# A minibinder for a Corynebacterium thioesterase domain

A glutamate juts from a helix near the start of our target, a negative charge among leucines and alanines. The target is a thioesterase domain-containing protein from Corynebacterium, and our 67-residue minibinder was modelled against that helix and the neighbouring loops. Every structure and outcome here was computed; none was measured.

The target sequence: MDTAKEHALLLELIARAAVAPLGEHDLAELNARNVGFDRTLGLRYTRVGADGVTCELDVTEAHLQPAGIVNGGVYAALAESAASLAGMVAAGAPVVGVTNSTDFIAATGSGTLRAVATPVQLGRRTQLWSVEVTRNGKLLSRTTLRTMPART

The starting binder: DEARKPRRYRIISVFEFGGKWYAVARAEDDPRRVVAAEIKPDPEAVREAGTFNTSEDDLRRRLSEPR

Folding the sequences together gives this model.
């Protein structure tokens, strides 16, 4: 696998998203390149643009903690991925997470989780994101997440 | 073939990530046309060049080639 080529293709999609929300073909390309933890979780991006990022996750047995509800870490991970991509679109560069503060509001054991990341403050050195995870419109978790862009 | 058509590409970012340098360029006549590539030459030289009048395929190759 040529990691540099995969990174470059991701960077092209991110730069395109800054101009207009990604179309169906670009979203399919983005999702086909999920690697690492995003792929392990099974998340998919459904909207990527300058105004925010939405991703979704269909709950499986692998997401559950022993009591049969979604592990809290899943919510934090969805929030991290959605806000990090939103940060990259906003910065035009890769970002790293600085903090992830996730509040668990309600539990679920099934269904489709929908995470929506939106900007709270786009500063010079860091960005602050709000991410809400819902199922059928019911709030399950709320995250405040700070990102920091890679700058030269 | 649109990938072979000469366009004026502007470098919109140059950054280091994961120990490698990357450049992103956007076509001035079509903002949705974007080329990104790992760069192996001097990042300051790429940043100073600022624009390239070339095709998408040629730009991708030129950014990736050592000097």
């Amino acid at each position: 696998m040529d990691t540099a080529k995969e990174h470059a293709l991701l960077l092209e999609l991110i730069a395109r998203a800054a101009v207009a929300p990604l179309g169906e073909h670009d979203l399919a390309e983005l999702n086909a390149r999920n690697v690492g933890f995003d792929r392990t979780l099974g998340l998919r991006y459904t909207r990527v643009g300058a105004d925010g990022v939405t991703c979704e996750l269909d709950v499986t047995e692998a997401h559950l903690q022993p009591a049969g509800i979604v592990n809290g870490g899943v919510y934090a991970a969805l929030a991290e991925s959605a806000a990090s991509l939103a940060g990259m679109v906003a910065a035009g560069a890769p970002v790293v997470g600085v903090t992830n503060s996730t509040d668990f509001i309600a539990a679920t054991g099934s269904g489709t989780l929908r995470a929506v990341a939106t900007p709270v403050q786009l500063g010079r050195r860091t960005q602050l994101w709000s991410v809400e995870v819902t199922r059928n419109g019911k709030l399950l978790s709320r995250t405040t997440l700070r990102t920091m862009p890679a700058r030269t | 073939d649109e990938a072979r058509k000469p366009r004026r590409y502007r470098i919109i970012s140059v950054f280091e990530f994961g120990g490698k340098w990357y450049a992103v360029a956007r076509a001035e006549d079509d903002p949705r046309r974007v080329v990104a590539a790992e760069i192996k030459p001097d990042p300051e030289a790429v940043r100073e060049a600022g624009t390239f009048n070339t095709s998408e395929d040629d730009l991708r190759r030129r950014l990736s080639e050592p000097r």

That glutamate is the target's Glu12. At each step, we compared a mutated binder with the working design, the best so far.

## p.Ile12Val and p.Phe17Ala

We began with p.Ile12Val and p.Phe17Ala, and computed binding went down. Binder position 12 had no steady contact either way. On the first strand, Phe17 had rested against the target's Pro94, whereas alanine only grazed Pro94 and His7. Losing the ring probably left a gap.

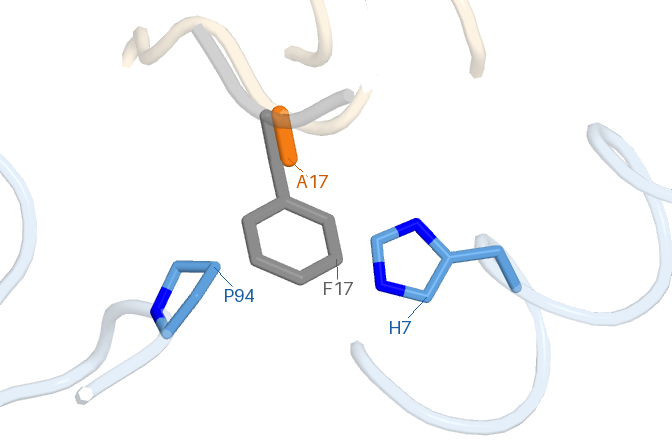
The p.Phe17Ala mutation near His7 and Pro94, with the old side chain gray, the new one orange and target residues blue. These views use one predicted model apiece and draw its polar contacts as dashes; the description keeps to bonds found in a majority of the models.

## p.Lys20Phe and p.Val35Tyr

With p.Lys20Phe and p.Val35Tyr, we got a far poorer predicted binder. Light touches became packing: Phe20 against the target's Ala4, Tyr35 against its Glu12. But the binder's Val34 lost its contact with Glu12, so the added bulk may have disturbed the fit.

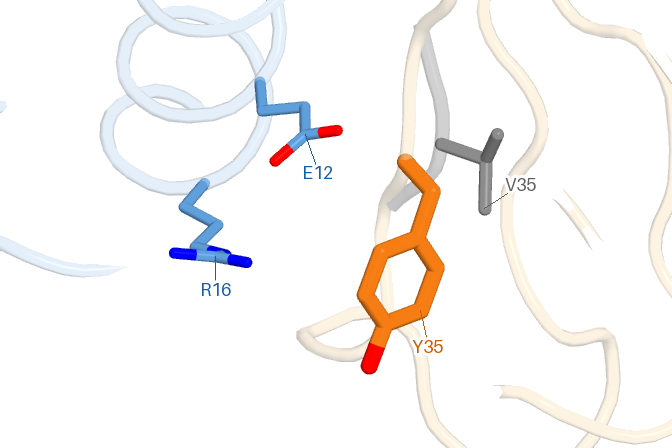
The p.Val35Tyr mutation beside target Glu12 and Arg16.

## p.Phe17Tyr and p.Arg60Leu

The pair p.Phe17Tyr and p.Arg60Leu was far inferior by the score. Tyrosine kept the target's Pro94 and added its His7. Arg60, on the binder's second helix, had formed a salt bridge with target Glu12, which uncharged leucine could not replace. That seemed the likelier cost.

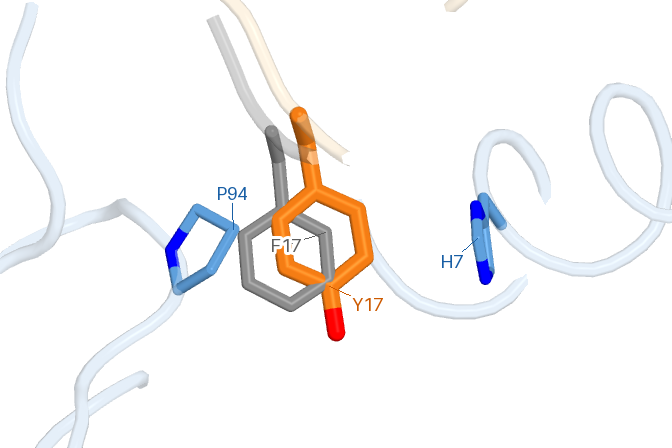
The p.Phe17Tyr mutation with target His7 and Pro94.

## p.Phe15Leu and p.Ala36Tyr

Computed binding fell sharply with p.Phe15Leu and p.Ala36Tyr, and no pose was reliable. The binder's Phe15 had covered the target's Leu11, Ala93 and Pro94. Ala36, on the third strand, had nestled against target Ala8 and Glu12, hydrogen-bonding to Glu12 through its backbone. Such a close approach may leave little room for tyrosine.

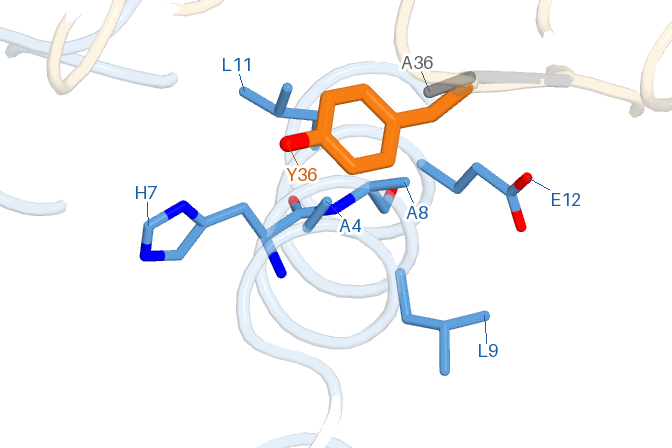
The p.Ala36Tyr mutation, overlaid on the earlier pose, near target Ala8, Leu11 and Glu12.

## p.Trp21His, p.Ala36Thr and p.Arg47Lys

Next came p.Trp21His, p.Ala36Thr and p.Arg47Lys, a much poorer predicted binder with no dependable pose. The binder's Trp21 had leaned on the target's Thr152, which Arg47 only brushed. Threonine might have crowded position 36, but we could not separate the three mutations.

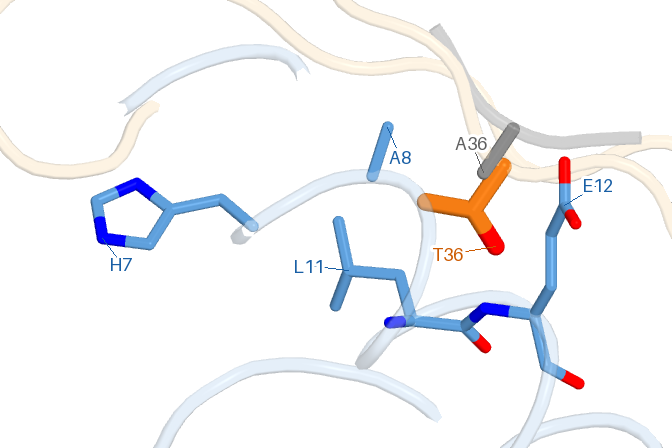
The p.Ala36Thr mutation, overlaid on the earlier pose, near target Ala8, Leu11 and Glu12.

## p.Phe15Leu and p.Lys20Arg

With p.Phe15Leu and p.Lys20Arg, computed binding went up, and this became the working design. Leucine kept the greasy contacts with the target's Leu11, Ala93 and Pro94, while arginine, on the second strand, settled against its Ala4. The binder's Phe17 also gained target Leu10, and its Val24 gained Leu11, suggesting a snugger fit. Either mutation could have helped. Since Leu15 was tolerated, Tyr36 became the likelier cause of the earlier drop.

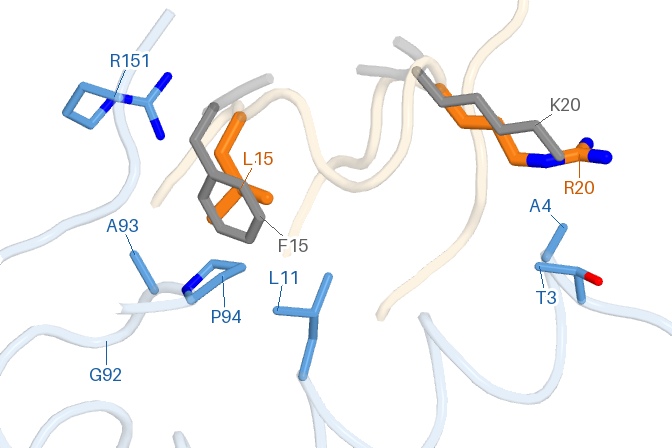
The p.Phe15Leu and p.Lys20Arg mutations with target Ala4, Leu11, Ala93 and Pro94.

## p.Leu15Asp, p.Arg32Asp and p.Glu38Lys

The combination p.Leu15Asp, p.Arg32Asp and p.Glu38Lys was far inferior by the score. Asp15 gave up leucine's packing and only skimmed the target's Gly92 and Ala93; a charge plausibly suited that nonpolar patch badly. In a binder loop, position 32 lost its backbone hydrogen bond to target Arg16. Lys38 lay against target Ala4, as glutamate had.

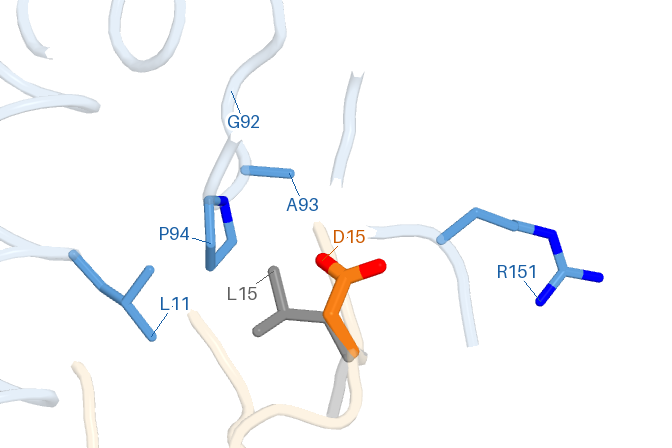
The p.Leu15Asp mutation near target Leu11, Gly92 and Ala93.

## p.Glu2Asp, p.Trp21His and p.Pro41Gln

Together, p.Glu2Asp, p.Trp21His and p.Pro41Gln made a better predicted binder, and we carried all three forward. None of these positions held a steady contact before or after, Trp21 having already left the target's Thr152. The binder's Val34 gained packing on target Arg16, while its Arg32 lost the hydrogen bond there. The contacts did not really explain the gain.

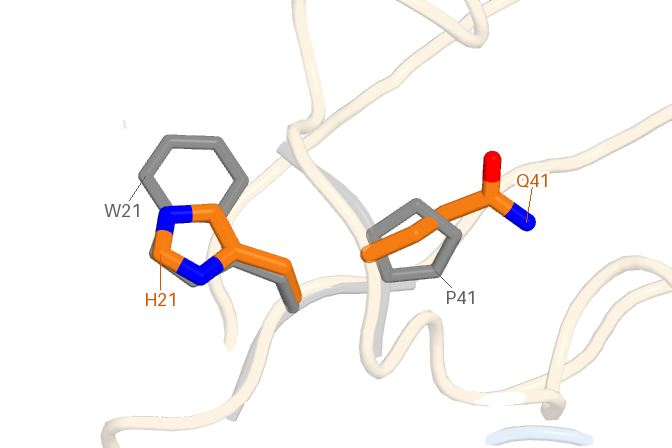
The p.Trp21His and p.Pro41Gln mutations, with no target residue close enough to draw.

## p.Leu15Ile, p.Tyr22Arg and p.Arg32Tyr

Computed binding dropped steeply with p.Leu15Ile, p.Tyr22Arg and p.Arg32Tyr, leaving the pose uncertain. The binder's Leu15 had sat on target Leu11 and Ala93, and Arg32 had been marginal. Tyr22, on the second strand, had spanned the target's Ala4, His7 and Leu11 and hydrogen-bonded to His7. Flexible, charged arginine was probably a poor substitute for that ring.

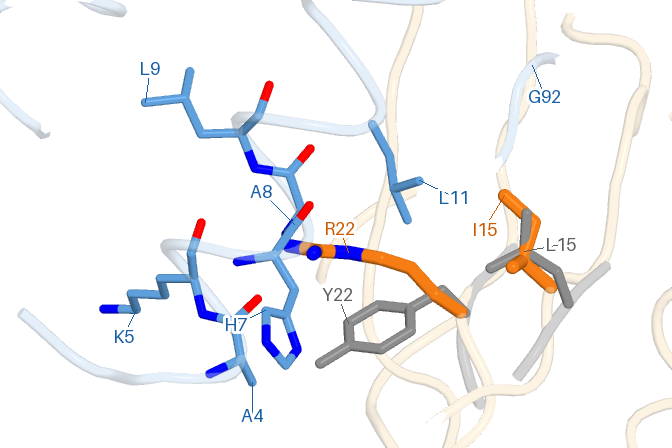
The p.Tyr22Arg and p.Leu15Ile mutations, overlaid on the earlier pose, near target Ala4, His7 and Leu11.

## p.Tyr22Arg, p.Pro31Ala and p.Arg60Ile

The set p.Tyr22Arg, p.Pro31Ala and p.Arg60Ile was also far inferior by the score, with no trustworthy pose. The binder's Pro31 had hardly reached target Val19. The other mutations removed both the ring against target His7 and the charge paired with Glu12, and either loss might have sufficed.

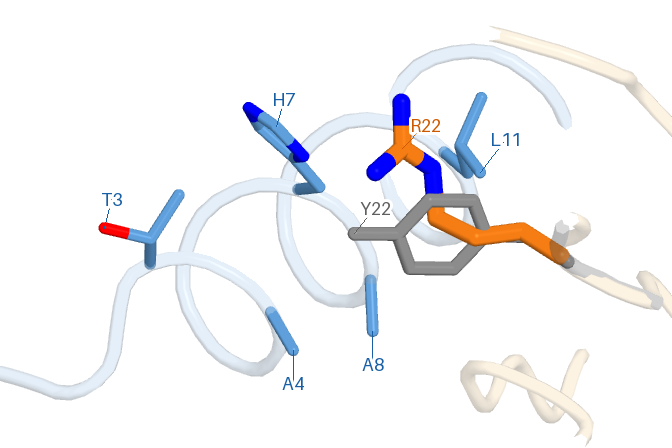
The p.Tyr22Arg mutation, overlaid on the earlier pose, near target Ala4, His7 and Leu11.

## p.Leu15Phe, p.Arg32Leu and p.Val34Ile

Making p.Leu15Phe, p.Arg32Leu and p.Val34Ile gave a far poorer predicted binder. Phe15 added the target's Pro94, and Leu32 packed against its Arg16 and Val19. However, Ile34 kept target Glu12 and Ala15 but lost Arg16, and the binder's Val24 left target Leu11. Perhaps new packing at the edges loosened the centre.

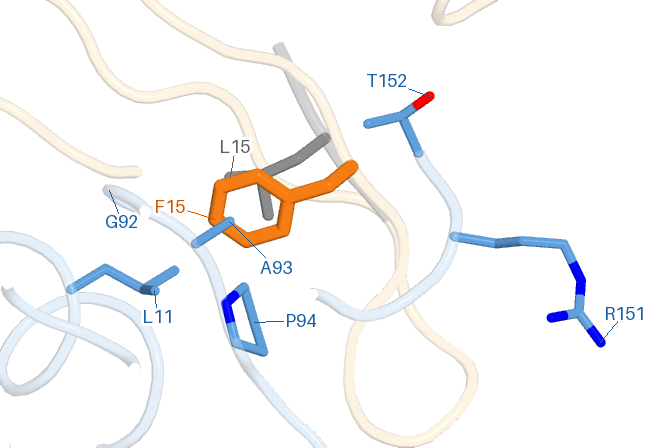
The p.Leu15Phe mutation with target Leu11, Ala93 and Pro94.

## p.Ala36Met and p.Arg60Lys

With p.Ala36Met and p.Arg60Lys, computed binding went far down, and the binder could not be placed with confidence. Methionine may have overfilled alanine's space beside the target's Ala8 and Glu12. Lysine kept the positive charge, but lacks arginine's reach and forked tip for engaging Glu12.

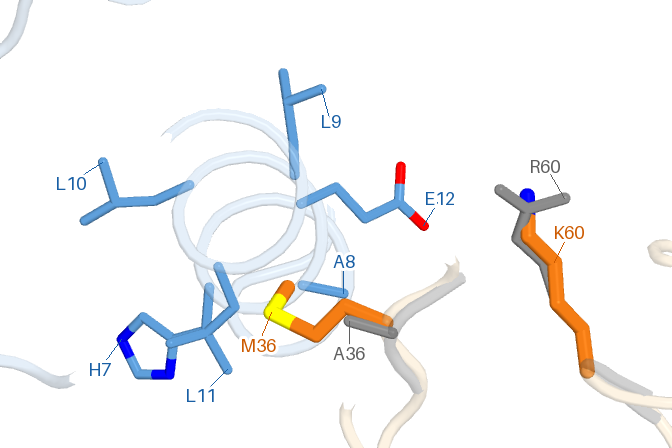
The p.Ala36Met and p.Arg60Lys mutations, overlaid on the earlier pose, near target Ala8 and Glu12.

## p.Val35Arg and p.Ala36Val

A variant carrying p.Val35Arg and p.Ala36Val was far inferior by the score. Val36 kept alanine's contacts, including the hydrogen bond, and added the target's Leu11, which the binder's Val24 lost. So a somewhat larger residue could fit. Position 35, which had grazed target Glu12, now put a positive charge near target Arg16, a likely repulsion.

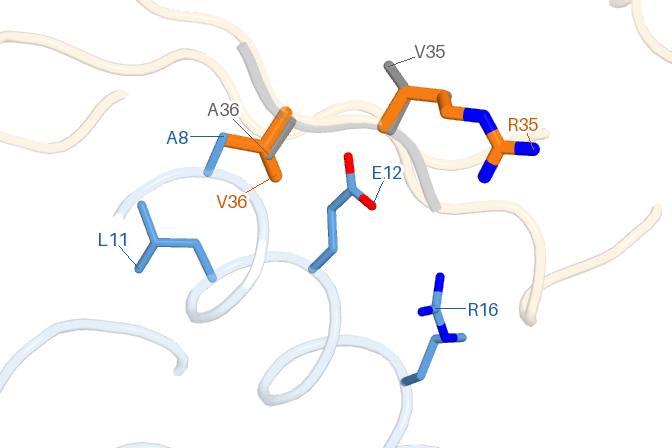
The p.Ala36Val and p.Val35Arg mutations with target Ala8, Leu11, Glu12 and Arg16.

## p.Ile12Phe and p.Phe17Leu

We then tried p.Ile12Phe and p.Phe17Leu, a much poorer predicted binder. Position 17 moved from the target's His7, Leu10 and Pro94 to its Ala15, Arg16 and Val19. Binder position 12, once just touching target Ala15, now met Leu122. The binder had evidently shifted, though either mutation could have moved it.

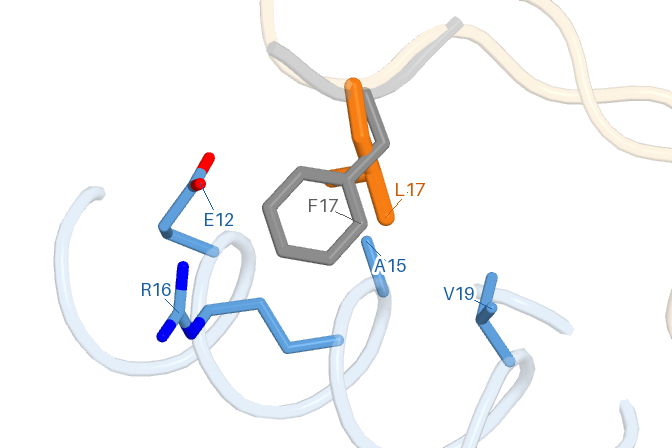
The p.Phe17Leu mutation, with the old binder overlaid on the new pose, near target Ala15, Arg16 and Val19.

## p.Leu15Met and p.Arg26Tyr

Computed binding went down a long way with p.Leu15Met and p.Arg26Tyr. Methionine preserved the contacts with target Leu11 and Ala93. Arg26, on the second strand, had hydrogen-bonded to the backbone of the target's Ala15, while tyrosine made no steady contact. That missing bond was the more obvious suspect.

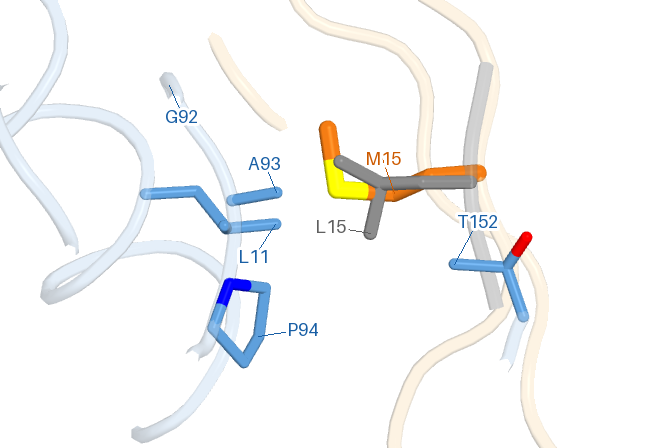
The p.Leu15Met mutation with target Leu11 and Ala93.

## p.Phe17Glu and p.Ala36Gln

The mutations p.Phe17Glu and p.Ala36Gln were far inferior by the score and gave no convincing pose. A charge replaced the ring that had lain on the target's His7, Leu10 and Pro94, and a long polar chain replaced the methyl beside its Ala8 and Glu12. Both plausibly hurt.

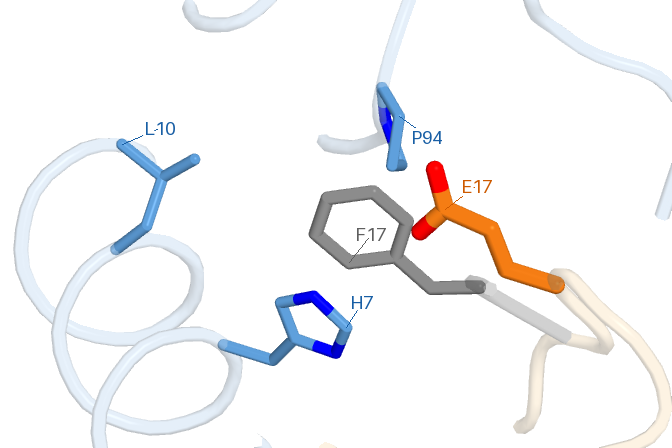
The p.Phe17Glu mutation, overlaid on the earlier pose, near target His7, Leu10 and Pro94.

## What this target wants

The best design carried p.Glu2Asp, p.Phe15Leu, p.Lys20Arg, p.Trp21His and p.Pro41Gln. It was a far better predicted binder than the start, with a confidently modelled interface.

Its sequence: DDARKPRRYRIISVLEFGGRHYAVARAEDDPRRVVAAEIKQDPEAVREAGTFNTSEDDLRRRLSEPR

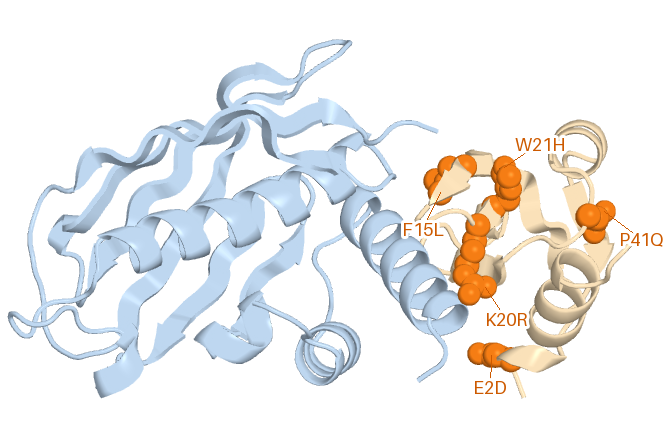
The final complex, with the target pale blue, the binder pale orange and side chains that differ from the start as orange spheres.

Because mutations always came in groups, our lessons about single positions remained inferences. The predictions favored a nonpolar binder face: Leu15 and Val24 on the target's Leu11, the Phe17 ring against its His7, Leu10 and Pro94, and Tyr22 both packing on and hydrogen-bonding to its His7. They favored compact Val34 and Ala36 beside target Glu12, with Arg20 and Glu38 resting on target Ala4. They also favored two polar anchors: the binder's Arg60 paired with Glu12, and its Arg26 bonded to the backbone of target Ala15.

They disfavored variants that put charge at binder positions 15, 17 or 22, enlarged position 36, placed a positive charge at 35 near the target's Arg16, or gave up either arginine anchor.